Side-chain edits in a minibinder against MmcQ

A loop tryptophan, flanked by hydrophobic and basic side chains, marked the site on the Eubacteriales protein MmcQ that was addressed by a 66-residue, three-helix minibinder. All structures and outcomes reported here were computed predictions for the interface, not measurements.

Target sequence: MNRKQVLDYIREEYGILPDYPFLKSPEHAVFRHKRSRKWFGLLLKVPGSKFGLSQDPPVDVLNVKCDPELISVLRSQPGIYSAYHMNRNHWISILLDGTVATKEVKQLLHASYHLTS

Starting binder sequence: SEIDDLFAYLVRQYGSMSDDREIYDSIMEEVDQSIVFMLGDDLDEDDKREIKREVKRRIEAFLAAR

Predicted structure:
Amino acid sequence: MNRKQVLDYIREEYGILPDYPFLKSPEHAVFRHKRSRKWFGLLLKVPGSKFGLSQDPPVDVLNVKCDPELISVLRSQPGIYSAYHMNRNHWISILLDGTVATKEVKQLLHASYHLTS
Amino acid sequence: SEIDDLFAYLVRQYGSMSDDREIYDSIMEEVDQSIVFMLGDDLDEDDKREIKREVKRRIEAFLAAR
């Protein structure tokens, strides 16, 4: 599942469009609940070296909120890392290059949506 | 200042809600998430704590003036 597919899925499933609130990082998208405005997902472009990848171009990443008790298990899976620039006790980073199955990305995103409601 | 920009951003997101407690709770929860993206990734924990205290003081003043 790639960045465009995540944008389309969130629009289709939740009716939510991204905000781009960061002037210093204009490619970083934030997904918020309509009423509470709480964050449930972020689309980020992150240097691959932050995840131990050899690529120089930035990689697309989805940050989602998780149950703290599940984070260590989730991080043991390929393509799932400690959260980039967010609280690592509550958030994870998901690599959006196909390493994590589309079904699992959707499940993690849905769990984040539910936890932040 | 950067704190002025952060506070203006937070008020823009939540400041028009009718419930003062909801405004306060929403801003204080997001400030933990926004600091790195708005102010940079080179802040230490003491800097972040001080910024959070300043945001708290400003939101209390904002709500008192409503």

In the starting model, binder helix 2 laid E30, Q33 and F37 against that tryptophan, target W39. Binder Y9, Q13 and Y14, on helix 1, met the basic patch at target R32 and R37. Each trial was made on the best design so far, called the baseline, and compared with it.

Trial 1. The model suggested that Q13N lowered affinity for the target. Binder Q13 had rested against target R32 and hydrogen-bonded to R37, whereas the variant could not be placed reliably. Asparagine keeps the amide but is one methylene shorter, and the lost reach may have mattered in this background. The edit was dropped.

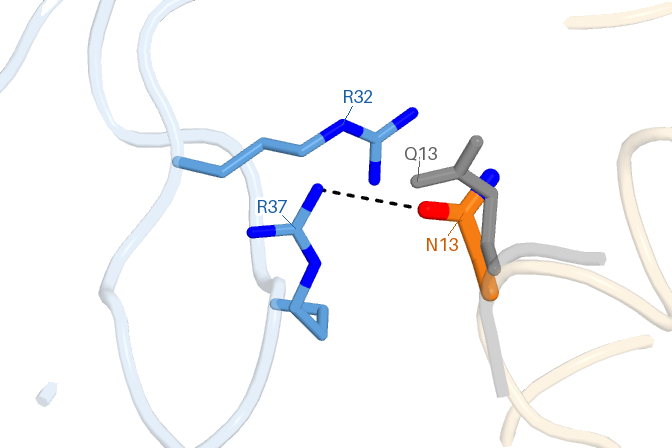
Q13N beside target R32 and R37, with the old side chain in gray, the new one in orange and target residues in blue. Throughout, dashed lines are the polar contacts of just the one model drawn; a bond that most other predictions lack is treated as absent in the text.

Trial 2. With Q33D+S34I+F37L, the binder was predicted to grip the target less well. On helix 2, Q33 had contacted target W39 and M86, S34 had grazed W39, and F37 had nestled among target F22, H28, W39, L42, L44, H85 and M86. The variant had no dependable binding mode and was set aside. Leucine may fill that largely hydrophobic pocket less completely, but the three effects could not be separated.

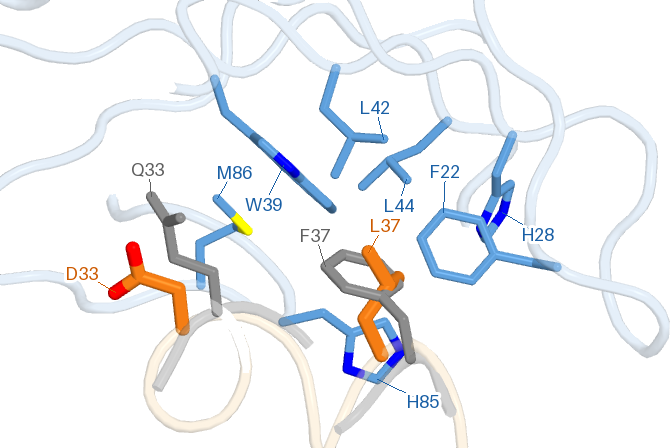
F37L and Q33D with target F22, H28, W39, L42, L44, H85 and M86.

Trial 3. The Q13E variant was expected to bind less tightly than the baseline. Glutamate might seem suited to target R32 and R37, the partners of binder Q13, yet the modelled complex became uncertain. Complementary charge was apparently not enough here, and the baseline stood.

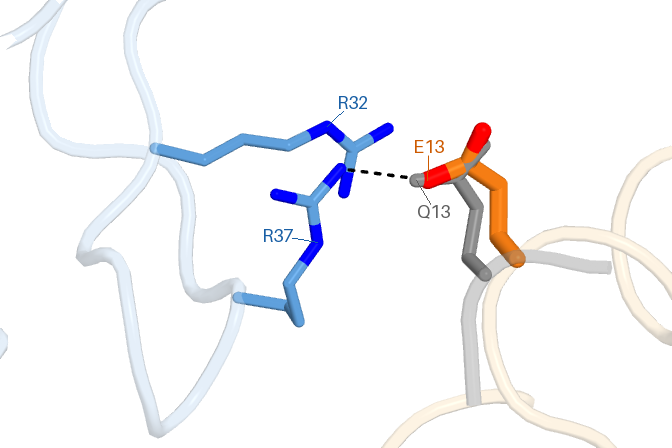
Q13E beside target R32 and R37.

Trial 4. The model suggested that Y9D+F37I+M38Q left affinity far lower than before. Binder Y9 had touched target P21 and hydrogen-bonded to R32, while binder F37 occupied the pocket and M38 leaned on target F22. The variant could not be positioned with confidence and was discarded. Removing so much aromatic and hydrophobic surface was a plausible cause, though no single edit could be blamed.

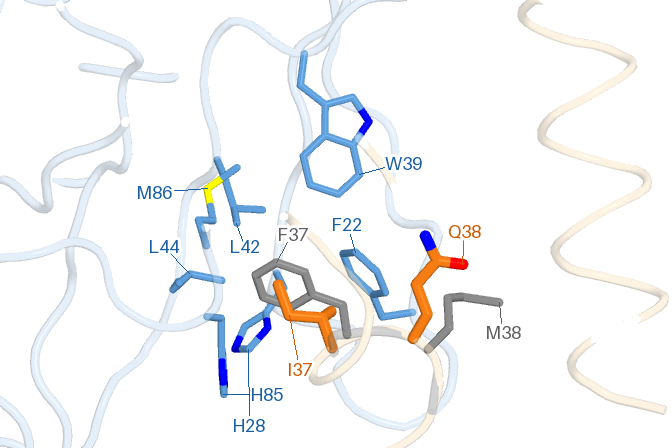
F37I and M38Q with target F22, H28, W39, L42, L44, H85 and M86.

Trial 5. With E29Y, the computed grip on the target was much worse. Binder E29, on helix 2, had formed a salt bridge with target K38, and no trustworthy arrangement emerged for the variant. An acid may suit these generally basic surroundings, or the ring may have been too bulky. Glutamate was retained.

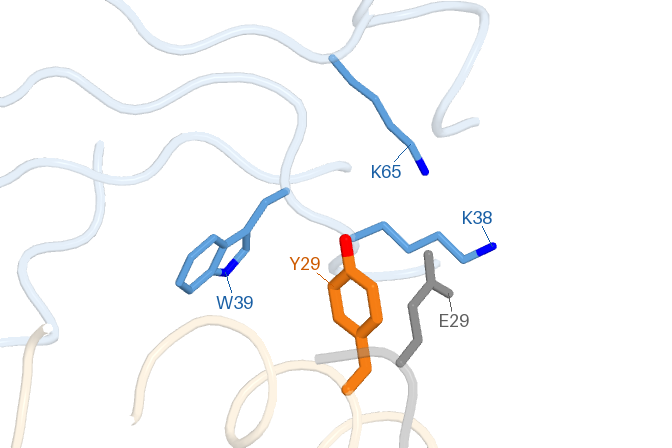
E29Y near target K38, W39 and K65.

Trial 6. The Q33N variant was predicted to bind more tightly than the baseline. The shorter amide kept its contacts with target W39 and M86. Elsewhere, binder D32 gained a hydrogen bond to target N87, while binder Y9 and Q13 lost their packing against target P21 and R32, and binder E29 lost its salt bridge to target K38. This exchange suggested that the binder had settled differently against the site. Q33N was carried forward.

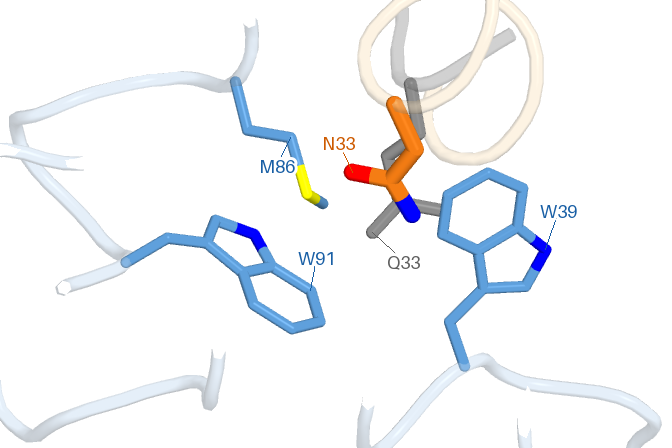
Q33N with target W39, M86 and W91.

Trial 7. The model indicated that Q13N+D20P+L63I reduced affinity sharply. Binder Q13 now only brushed target R32 and R37, and neither binder D20 (helix 2) nor L63 (helix 3) had a persistent target contact. The variant's placement was unreliable, and it was dropped. Proline might have disturbed helix 2, but that edit was not isolated.

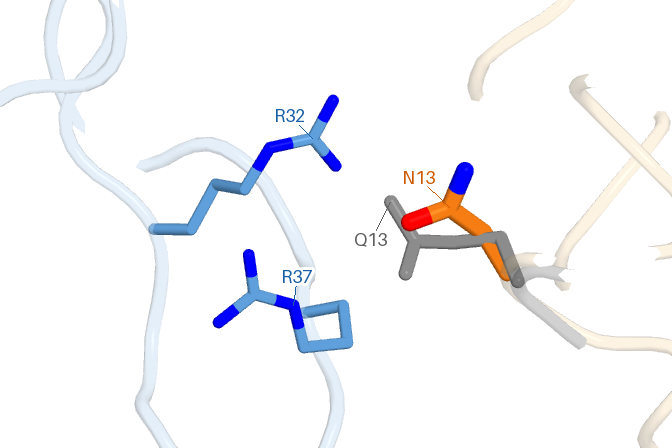
Q13N near target R32 and R37, with the variant superimposed on the earlier design's pose.

Trial 8. With D32E, the binder was predicted to hold the target about as well as before. Binder D32, on helix 2, had hydrogen-bonded to target N87, which the longer glutamate only skimmed. That bond therefore seemed to contribute little, and the baseline kept aspartate.

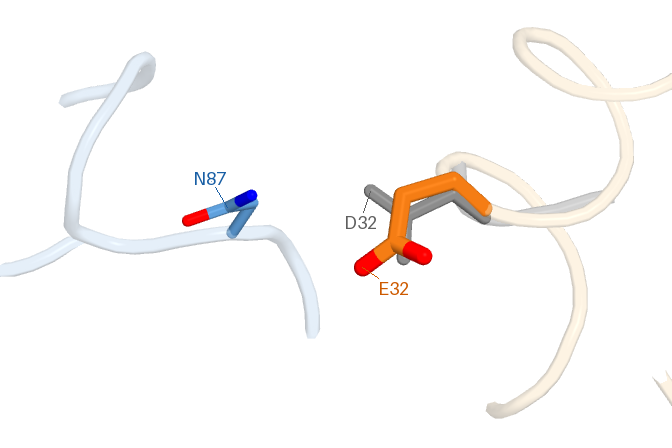
D32E beside target N87.

Trial 9. The S26G variant was expected to bind more tightly than the baseline. Neither residue at this helix 2 position made lasting contact with the target, but binder Y9 and Q13 regained their packing against target P21 and R32, respectively. Glycine usually destabilizes a helix, yet removing the side chain may have let helix 1 sit more favorably. S26G joined Q33N in the baseline.

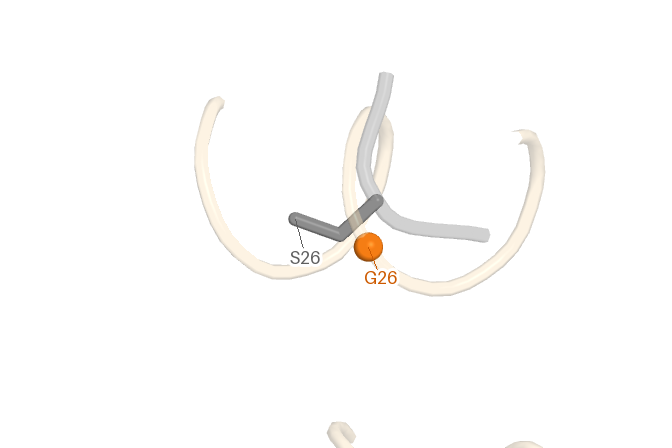
S26G, with no target residue near enough to be drawn.

Trial 10. The model suggested that V36S left affinity about where it was. Serine, like valine, lay against target H85 from helix 2. Binder F37 gained a contact with target Y84, while binder S34 lost one that it had by then formed with target F22. Position 36 appeared not to require a hydrophobic side chain, but the edit was not adopted.

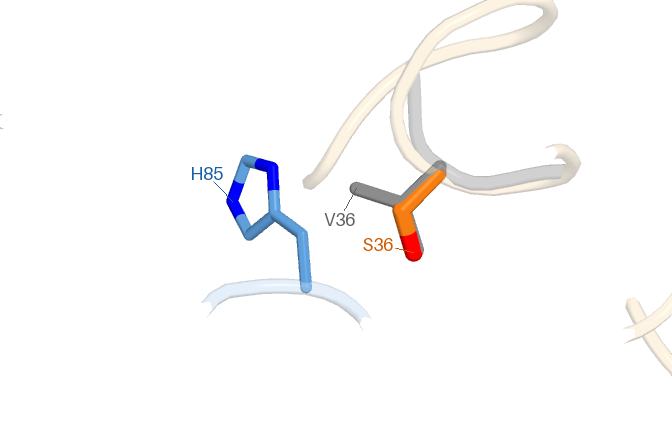
V36S beside target H85.

Trial 11. With M38Y, the modelled grip was weaker. Binder M38, on helix 2, had touched target F22, and tyrosine reached both F22 and P21. The backbone of binder L39 also gained a hydrogen bond to target K24, while binder S34 parted from target F22. Despite the added contacts, the rigid ring may have fitted less well than flexible methionine, which was kept.

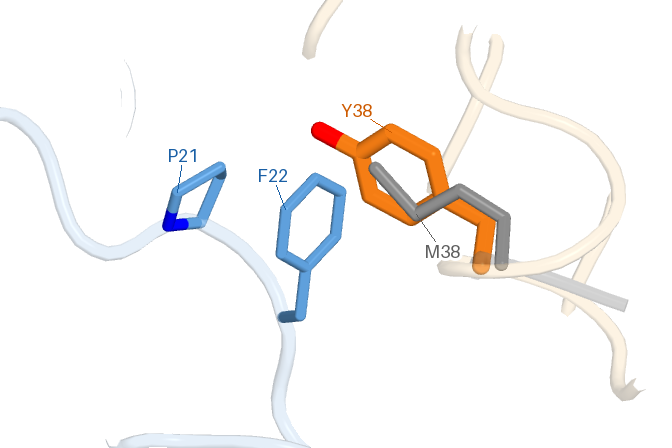
M38Y with target P21 and F22.

Trial 12. The Q13N+Y24F+I59A variant was predicted to bind more tightly than the baseline. Binder Q13 had lain against target R32 and hydrogen-bonded to R37, whereas N13 scarcely reached either. Binder positions 24 (helix 2) and 59 (helix 3) had no stable target contact before or after, so the contacts did not explain the gain. Q13N alone had been unfavorable in the starting design, suggesting that its companions or the altered background made the difference. All three edits were carried forward.

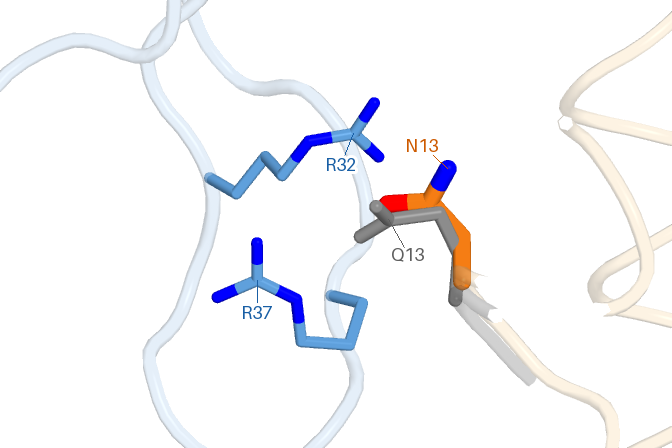
Q13N beside target R32 and R37.

Trial 13. The model indicated that Y14H left affinity essentially unchanged. Histidine preserved the packing of this helix 1 position against target R37 but lost the hydrogen bond to that residue's backbone. A ring against the arginine may have been sufficient. The baseline kept tyrosine.

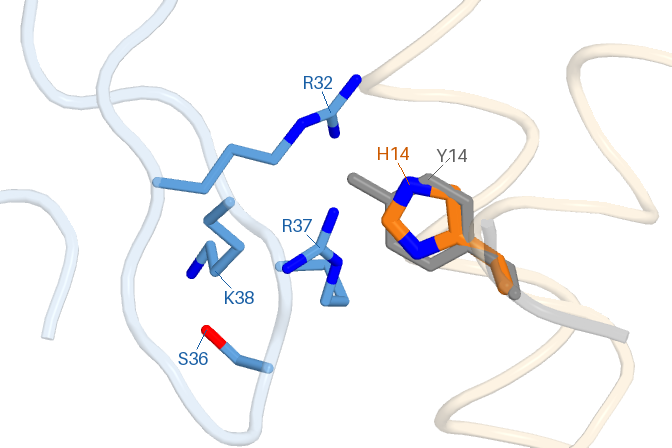
Y14H with target R32, S36, R37 and K38.

Trial 14. With M38Y, made on the newer baseline, the predicted grip was far worse. Tyrosine contacted only target F22, as methionine had, so the contacts did not account for the size of the loss. Its poor showing in both backgrounds suggested that the bulky, hydroxyl-bearing ring did not suit this position. The edit was rejected.

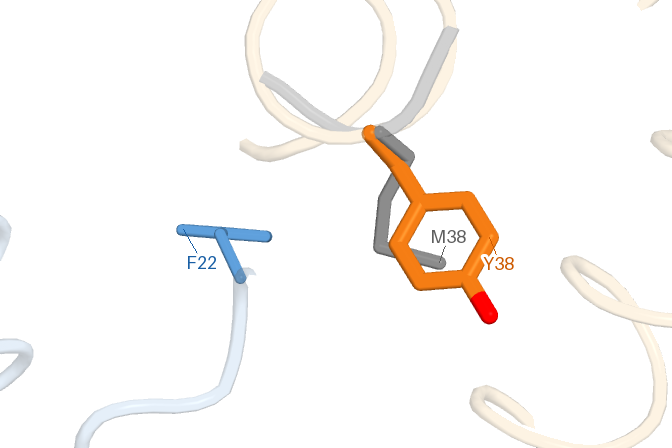
M38Y beside target F22.

Trial 15. The M28R variant was expected to bind less tightly than the baseline. Neither side chain at this helix 2 position engaged the target consistently, although binder S34 lost its contact with target F22. The effect was probably indirect, through altered packing within the binder or added positive charge near a basic site. Methionine stayed.

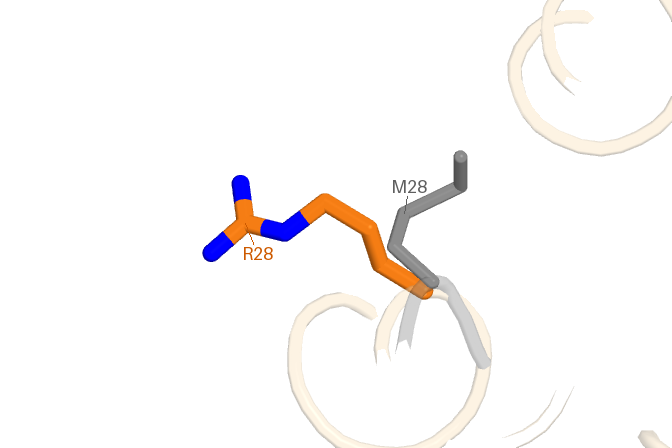
M28R, with no target residue close enough to be shown.

Trial 16. The model suggested that S34A left affinity far lower than before. Binder S34, on helix 2, had contacted target F22 and W39, and alanine kept only W39. The F22 contact had also vanished in trial 10 without a penalty, so its loss was an incomplete explanation, and the hydroxyl may have mattered in another way. Serine was retained.

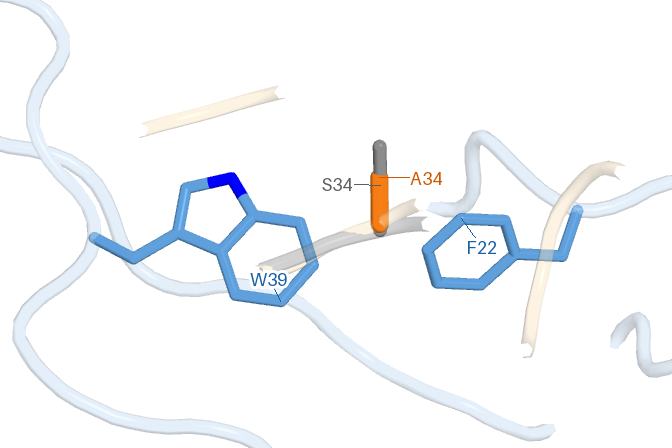
S34A with target F22 and W39.

Trial 17. With N33D, the binder was computed to grip the target much less well. Aspartate kept the contacts of asparagine with target W39 and M86 and added packing and a hydrogen bond with W91, while binder S34 lost touch with target F22. The cost of partly burying a charge among these nonpolar side chains may have outweighed the new bond. The edit was dropped.

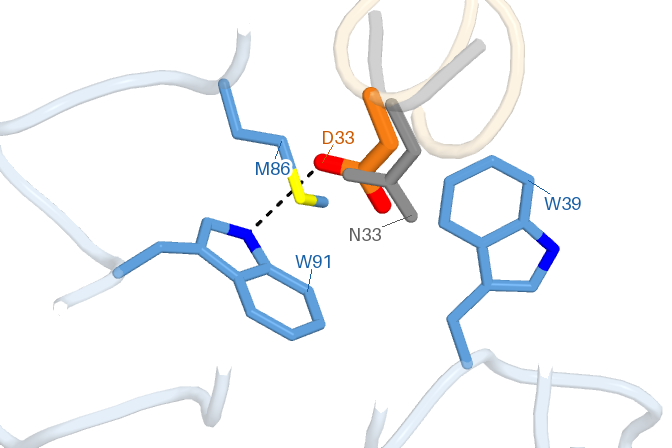
N33D with target W39, M86 and W91.

Trial 18. The D32G variant was predicted to bind less tightly than the baseline. Binder D32 had made only glancing contact with target N87, and glycine made no lasting contact. Since glutamate had been tolerated, lost negative charge or a more flexible helix 2 seemed likelier causes than the lost contact. The baseline was unchanged.

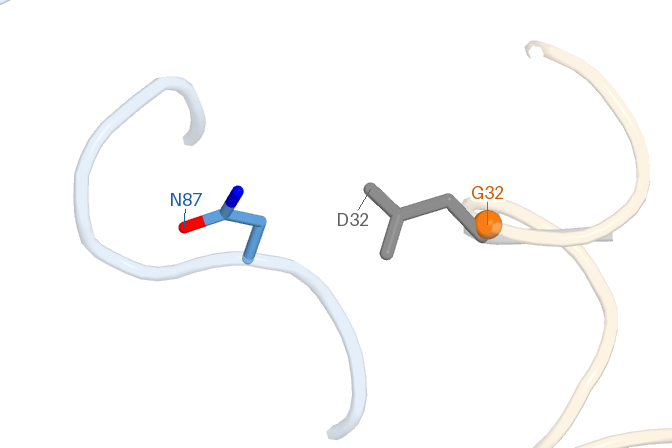
D32G beside target N87.

The best design overall came from trial 12 and carried Q13N+Y24F+S26G+Q33N+I59A. It was predicted to bind far better than the starting design, and its interface was modelled with confidence.

Final binder sequence: SEIDDLFAYLVRNYGSMSDDREIFDGIMEEVDNSIVFMLGDDLDEDDKREIKREVKRRAEAFLAAR

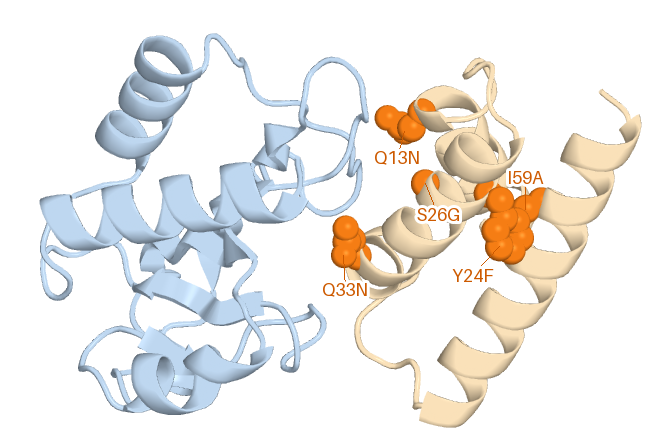
The whole final complex, with the target in pale blue, the binder in pale orange and side chains that differ from the start as orange spheres.

The predictions favored a binder whose helix 2 fitted closely around target W39, with a short, neutral amide at binder position 33, serine at 34 and methionine at 38. Binder F37 filled the neighboring pocket, and both variants that replaced it fared worse, although each carried other edits. Acids complemented the basic rim: in the final model, binder E29 and E30 formed salt bridges with target K65 and R32, respectively. From helix 1, the rings of binder Y9 and Y14 met target P21, R32 and R37. Binder M17 touched target S36 and R37, and binder D41 touched target H85, but these two, like E30, were never edited.

The predictions tolerated histidine at binder position 14, glutamate at 32 and serine at 36. They disfavored glutamate at 13, arginine at 28, tyrosine at 29 or 38, glycine at 32, aspartate at 33 and alanine at 34. They also favored glycine at 26, away from direct contact, and seemed to reward side chains of suitable size and charge more than additional contacts or hydrogen bonds.